The target was a YbhB/YbcL family Raf kinase inhibitor-like protein.

Target sequence: MTDQTQATNDPCYALPEVPSFELRSSTVADGTPFAEAQYSGVFGVPGGRDISPELTWSGFPDDTRSFIVTVFDPDAPTGSGFWHWAVGNIPATTTHLVEDAGSESRELLPAGAVAFPNDAGLARYIGAAPPAGSGVHRYHITVTALDVARLDLDSGASPALLGFTAGPHTIARATLVAYAGE

Starting minibinder: RRRRRRRRNYSREDAQEVGRELYEALNEDLDEFIELFEDLADDLADFDGDPEVRFLLYAIMQYFYAFYLALLRR

A model of the two together, with the target as the first chain:
């Protein structure tokens, strides 16, 4: 029987259970706050630079053919959270994204990868921007392993559509949770 | 409060400055926030600049407006 208290605050609760694997970041440890650099300069937060965290992952299933990387704030009071970053079609040979791989130029993403528009309509990472008094926000950094090499999606697809389309092909998932706000 | 003169065009850099102003007002003075928001909404009604910047500015405004509404309800 599922623990309903945890389910109400876990954005992955409704997703089918799949094996996990290791995801780490030299930029931000699981359960710790983002530094200023990971806050949003685009949204005008002082000190924000919209620099995506370094990500390294391992231990995913052998039949993995591609990855998705997303950053999602379920705590934004929009009715559907806020997607800060969504990258798909990452080749199975890629197990690391350098810090600032989510830059507007996309030059630091692997060949074949597609940056989808975030909820600000930009095909890039945008940083955290929780106003004072809005509470602590969780930022779910997720690497999803897929058993297909590519998803058949228009490059303008939303991160939600990306997730929906990825569902049948998902064979493992790794999540790291960063925090911002107070 | 006296209304700001309307602007029909914003650069990417201007949109970032708008973000800063909205962020600061939301953190400090909700009456100032909504006045600024309404002035910016008037600017967007007559917007004649880059459509990508118009969308970005709208996204920034709506993002912070969601927080404004949530803060009012507490």
């Amino acid at each position: 029987m599922t623990d309903q208290t945890q389910a109400t605050n876990d954005p992955c609760y409704a997703l089918p259970e799949v094996p996990s694997f290791e995801l780490r970041s030299s930029t931000v440890a699981d359960g710790t706050p983002f530094a200023e650099a990971q806050y949003s300069g685009v949204f005008g937060v002082p000190g924000g630079r919209d620099i995506s965290p370094e990500l390294t992952w391992s231990g995913f299933p052998d039949d993995t053919r591609s990855f998705i990387v997303t950053v999602f704030d379920p705590d934004a009071p929009t009715g559907s959270g806020f997607w800060h970053w969504a990258v798909g079609n990452i080749p199975a040979t890629t197990t690391h994204l350098v810090e600032d791989a989510g830059s507007e130029s996309r030059e630091l993403l692997p060949a074949g990868a597609v940056a989808f528009p975030n909820d600000a309509g930009l095909a890039r990472y945008i940083g955290a921007a929780p106003p004072a008094g809005s509470g602590v926000h969780r930022y779910h950094i997720t690497v999803t392993a897929l058993d297909v090499a590519r998803l058949d999606l228009d490059s303008g697809a939303s991160p939600a559509l990306l997730g929906f389309t990825a569902g049948p092909h998902t064979i493992a998932r790794a999540t790291l949770v960063a925090y911002a706000g107070e | 409060r006296r209304r700001r003169r309307r602007r029909r065009n914003y650069s990417r850099e201007d949109a970032q400055e708008v973000g800063r102003e909205l962020y600061e007002a939301l953190n400090e003075d909700l009456d100032e926030f909504i006045e600024l928001f309404e002035d910016l909404a008037d600017d967007l009604a007559d917007f004649d600049g880059d459509p990508e910047v118009r969308f970005l500015l709208y996204a920034i405004m709506q993002y912070f407006y969601a927080f404004y509404l949530a803060l009012l309800r507490r």

Every structure and binding effect described here was predicted by computation, not measured.

The first variant changed the binder from N to S at position 27, in helix 1, and from Y to I at position 58, in helix 3. N27 had hydrogen-bonded to the backbone of target A132, while Y58 had no lasting contact. Computed binding went up, and this variant became the baseline. S27 only grazed A132 and I58 stayed off the target, but binder Y23 gained packing against target P131 as a few other contacts loosened. Neither edit could be credited alone.

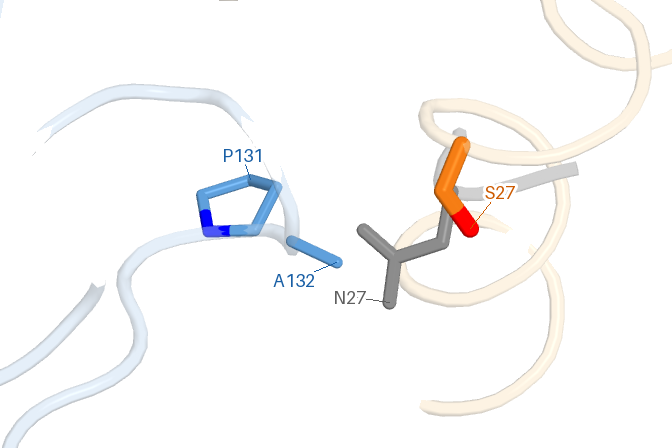
N to S at position 27 beside target P131 and A132, with the old side chain gray, the new one orange and target residues blue. Here and below, any dashes link polar atoms that lie close in one sampled model; a bond that most other predictions lack is treated as absent in the text.

Next came Y to R at position 63, in helix 3, where the tyrosine lay against target F43, F82 and A129 and hydrogen-bonded to the A129 backbone. Computed binding fell sharply. The binder could no longer be placed reliably, probably because a flexible, charged side chain was a poor substitute for a ring in this largely nonpolar patch.

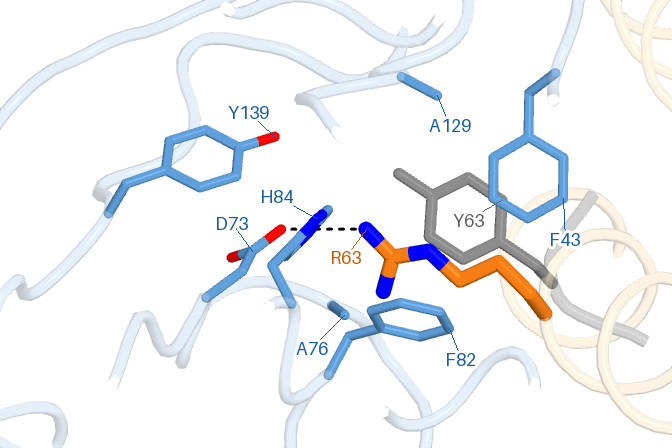
Y to R at position 63, with target residues including F43, F82 and A129.

S to T at position 27 was paired with F to N at position 67. The serine had brushed target A132, and the phenylalanine, in helix 3, had rested against target P77, P131, S134 and H137. The pair was computed to be unfavorable. T27 behaved much like serine, whereas N67 reached only the two prolines, suggesting that the missing ring mattered more.

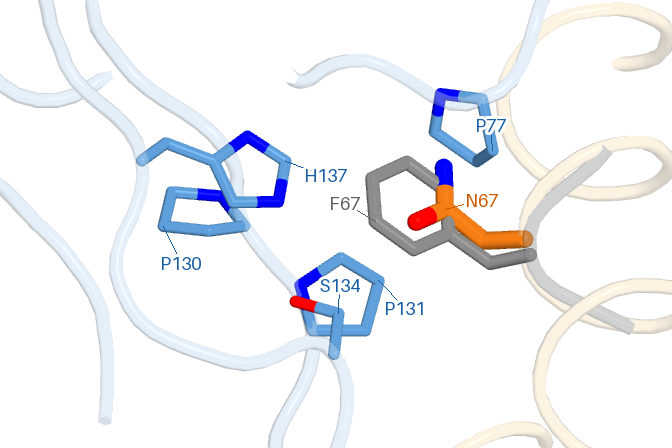
F to N at position 67, near target P77, P131, S134 and H137.

Another variant combined F to I at position 64 with F to Y at position 67. In helix 3, F64 had touched target F43 and P131, and F67 the patch around P77 and H137. Computed binding dropped steeply. Y67 kept the ring's contacts and added a hydrogen bond to H137, but I64 made no stable contact, and binder Y63 lost its hydrogen bond. The new bond apparently could not offset those losses.

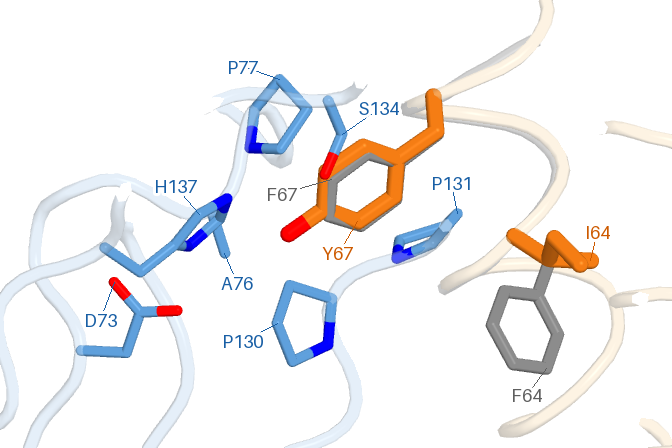
F to I at position 64 and F to Y at position 67, with target P77, P131 and H137.

F to P at position 55 came with I to K at position 60, both in helix 3. F55 had covered target A120 and G121, and I60 had leaned on target F43. Computed binding went down. P55 lost contact, while K60 lay along target V42 and F43 and hydrogen-bonded to the V42 backbone. Lost packing, a proline-strained helix or a charge beside nonpolar groups could each have contributed.

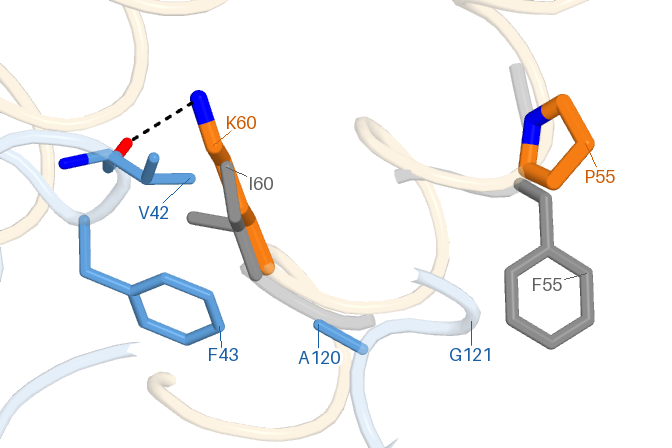
F to P at position 55 and I to K at position 60, with target V42, F43, A120 and G121.

In helix 1, G to Q at position 19 replaced a residue that just skimmed target F43 and G44. This was computed to be strongly unfavorable. No dependable binding arrangement emerged, and the likeliest explanation was that the helix ran too close to the target loop to admit a long side chain.

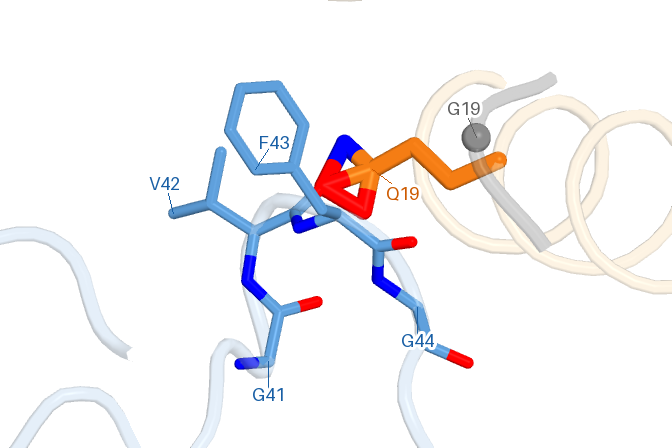
G to Q at position 19, beside target G41, V42, F43 and G44.

Y to S at position 63 exchanged the ring that met target F43, F82 and A129 for a short side chain. Computed binding went far down, and the complex was no longer modelled with confidence. Serine retained a hydroxyl but presumably lacked both the reach to the A129 backbone and the surface to cover the phenylalanines.

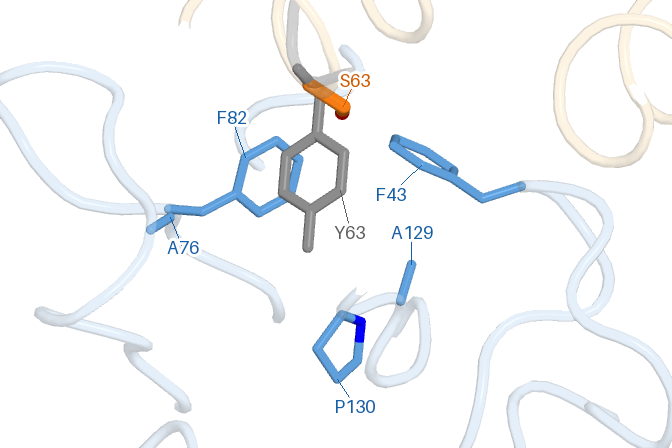
Y to S at position 63, superimposed on the earlier design's pose, with target F43, F82 and A129.

With F to G at position 67, the side chain spanning target P77, P131, S134 and H137 was removed. Computed binding declined. Glycine made only glancing contact with the prolines and target A132. Binder Y63 and L71 picked up target P131 and G133, respectively, but this seemed too little to replace the ring.

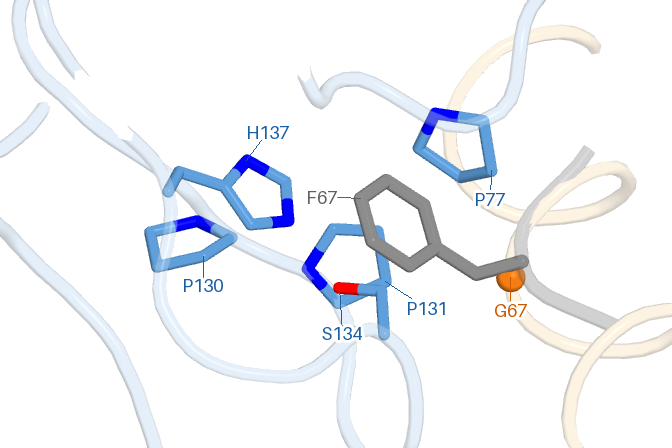
F to G at position 67, with target P77, P131, S134 and H137.

G to A at position 19 added a methyl group where glycine had lightly touched target F43 and G44. The edit was computed to be favorable and joined the baseline. A19 settled against F43. The gap apparently had room for a methyl though not for glutamine, and alanine's preference for helices may also have helped.

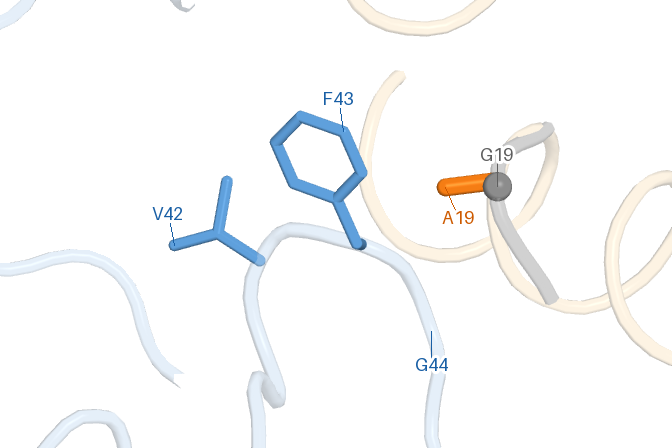
G to A at position 19, beside target V42, F43 and G44.

On this baseline, F to N at position 67 was tested alone, again replacing the ring against target P77, P131, S134 and H137. Computed binding went down. Asparagine held the prolines but gave up S134 and H137, supporting the idea that a small polar side chain could not cover this patch.

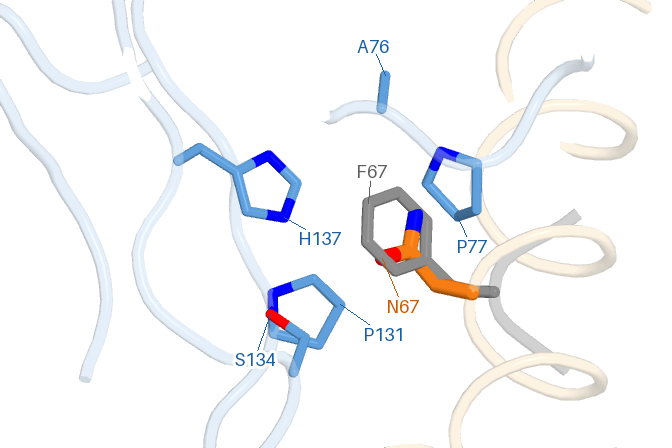
F to N at position 67, with target A76, P77, P131, S134 and H137.

S to T at position 11 altered a binder loop residue with no persistent target contact. Computed binding was essentially unchanged, and the edit was not kept. Threonine also stayed clear of the target, which probably explained the indifference.

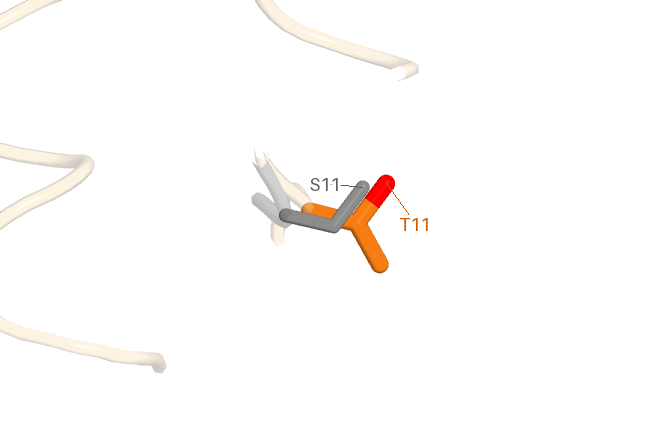
S to T at position 11, with no target residue near enough to be drawn.

F to V at position 64 put a short, branched side chain in place of the ring touching target F43 and P131. Computed binding fell a long way. Like isoleucine earlier, valine made no lasting contact, and binder A66 also came away from target T78. Bridging the two target loops seemed to require a ring's reach.

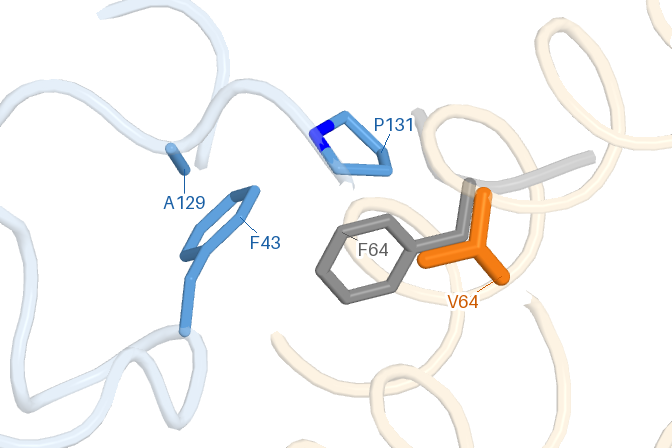
F to V at position 64, with target F43, A129 and P131.

Two helix 3 edits followed, A to L at position 59 and F to L at position 67. A59 had sat against target A120, and F67 against P77, P131, S134 and H137. Together they were computed to be highly unfavorable. With no trustworthy placement of the binder, contacts offered no explanation, though crowding at 59 and reduced coverage at 67 were both plausible.

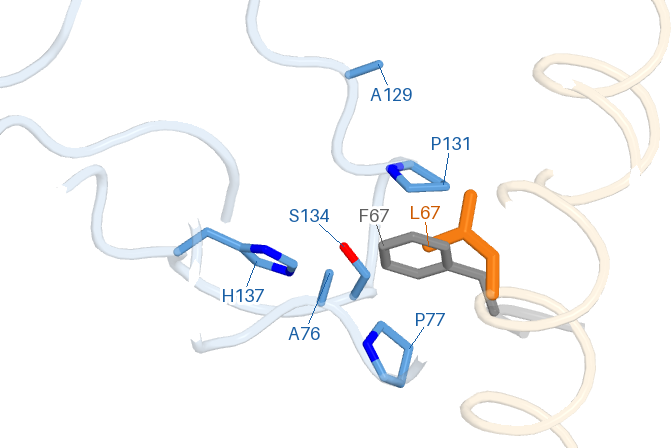
F to L at position 67, overlaid on the earlier design's pose, with target P77, P131, S134 and H137.

F to Y at position 64 added a hydroxyl to the ring between target F43 and P131. Computed binding rose, and the tyrosine was carried forward. Y64 preserved both contacts and formed a hydrogen bond to the F43 backbone, although binder F55 slipped off target A120. The gain most likely came from adding a polar interaction without sacrificing the ring.

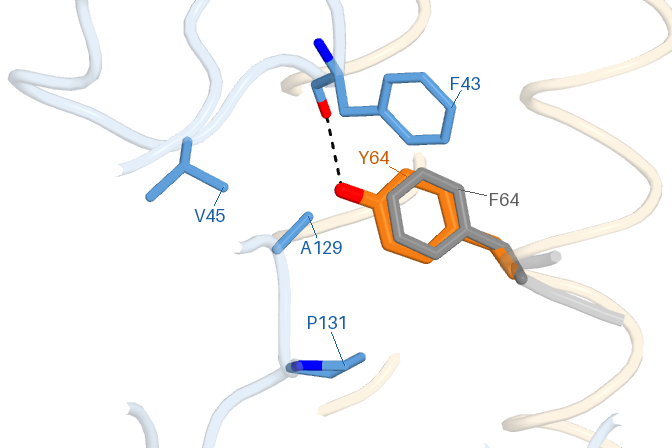
F to Y at position 64, with target F43, V45, A129 and P131.

Back in helix 1, A to Y at position 19 accompanied R to I at position 20. The alanine had contacted target F43, and the arginine target G44. Computed binding plunged, leaving no convincing model of the complex. Overfilling position 19 would have been consistent with the glutamine result, but the isoleucine's share could not be separated.

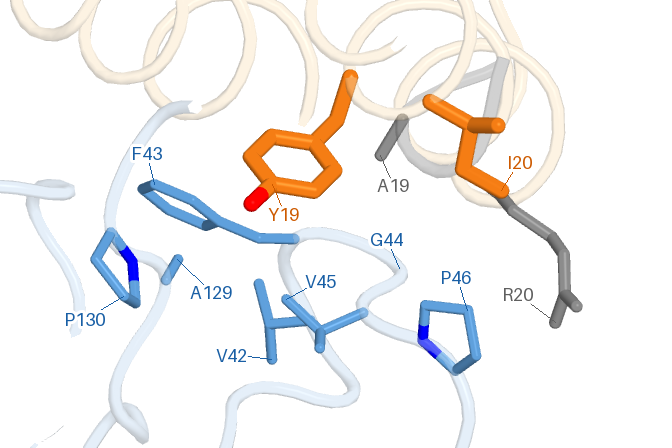
A to Y at position 19 and R to I at position 20, with target F43, G44 and their neighbors.

F to Y at position 67 was then made by itself, on the ring facing target P77, P131, S134 and H137. Computed binding held level, so the baseline kept phenylalanine. Tyrosine made the same contacts, this time without a hydrogen bond to H137. That pointed to I64 as the main liability in the earlier pair, although the baseline had since changed.

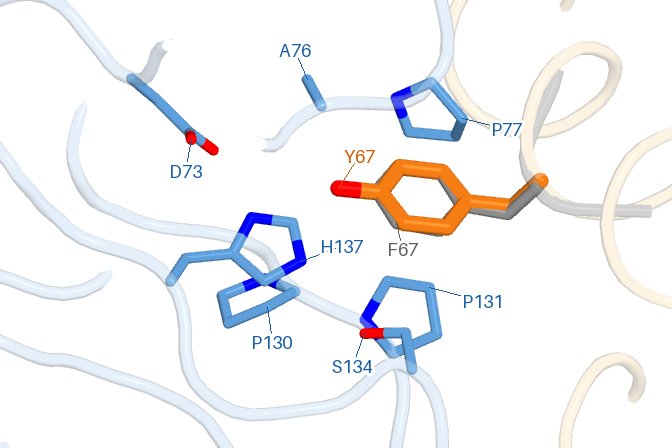
F to Y at position 67, near target P77, P131, S134 and H137.

R to Q at position 20 took the charge off the side chain lying over target G44. The edit was computed to be about neutral and was not adopted. Glutamine lay over G44 too, so this contact probably did not depend on charge.

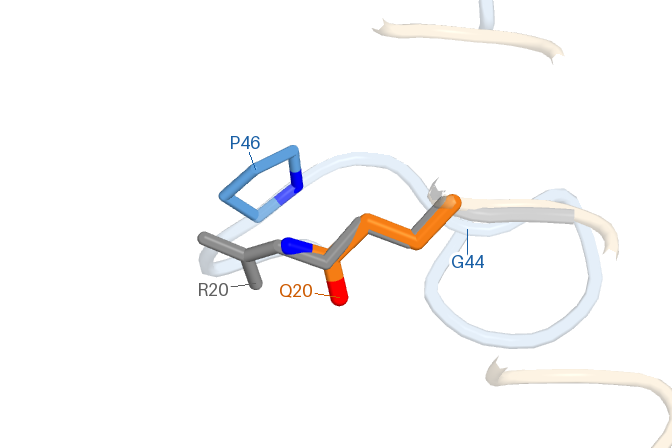
R to Q at position 20, with target G44 and P46.

The best design carried G to A at position 19, N to S at position 27, Y to I at position 58 and F to Y at position 64. Its computed binding was far above that of the start, and its interface was confidently predicted.

Final sequence: RRRRRRRRNYSREDAQEVARELYEALSEDLDEFIELFEDLADDLADFDGDPEVRFLLIAIMQYYYAFYLALLRR

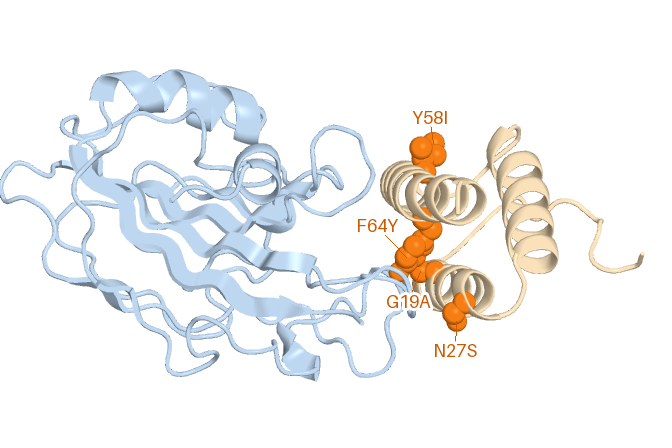
The whole final complex, with the target pale blue, the binder pale orange and side chains that differ from the start as orange spheres.

Overall, the predictions favored aromatic side chains on binder helix 3, set against the target surface around F43, P77 and P131. Position 63 did best as tyrosine, covering target F43 and F82 and bonding to the A129 backbone. Position 64 needed a ring, preferably a tyrosine that could bond to the F43 backbone, while position 67 accepted phenylalanine or tyrosine. On helix 1, alanine was the preferred fit at position 19, against target F43. Threonine at 11 and glutamine at 20 were tolerated, and S27 and I58 were supported only as a pair.

The predictions disfavored nonaromatic replacements at 63, 64 or 67 and bulky residues at 19. Proline at 55, leucine at 59, lysine at 60 and isoleucine at 20 also warranted caution, though each appeared only alongside another edit.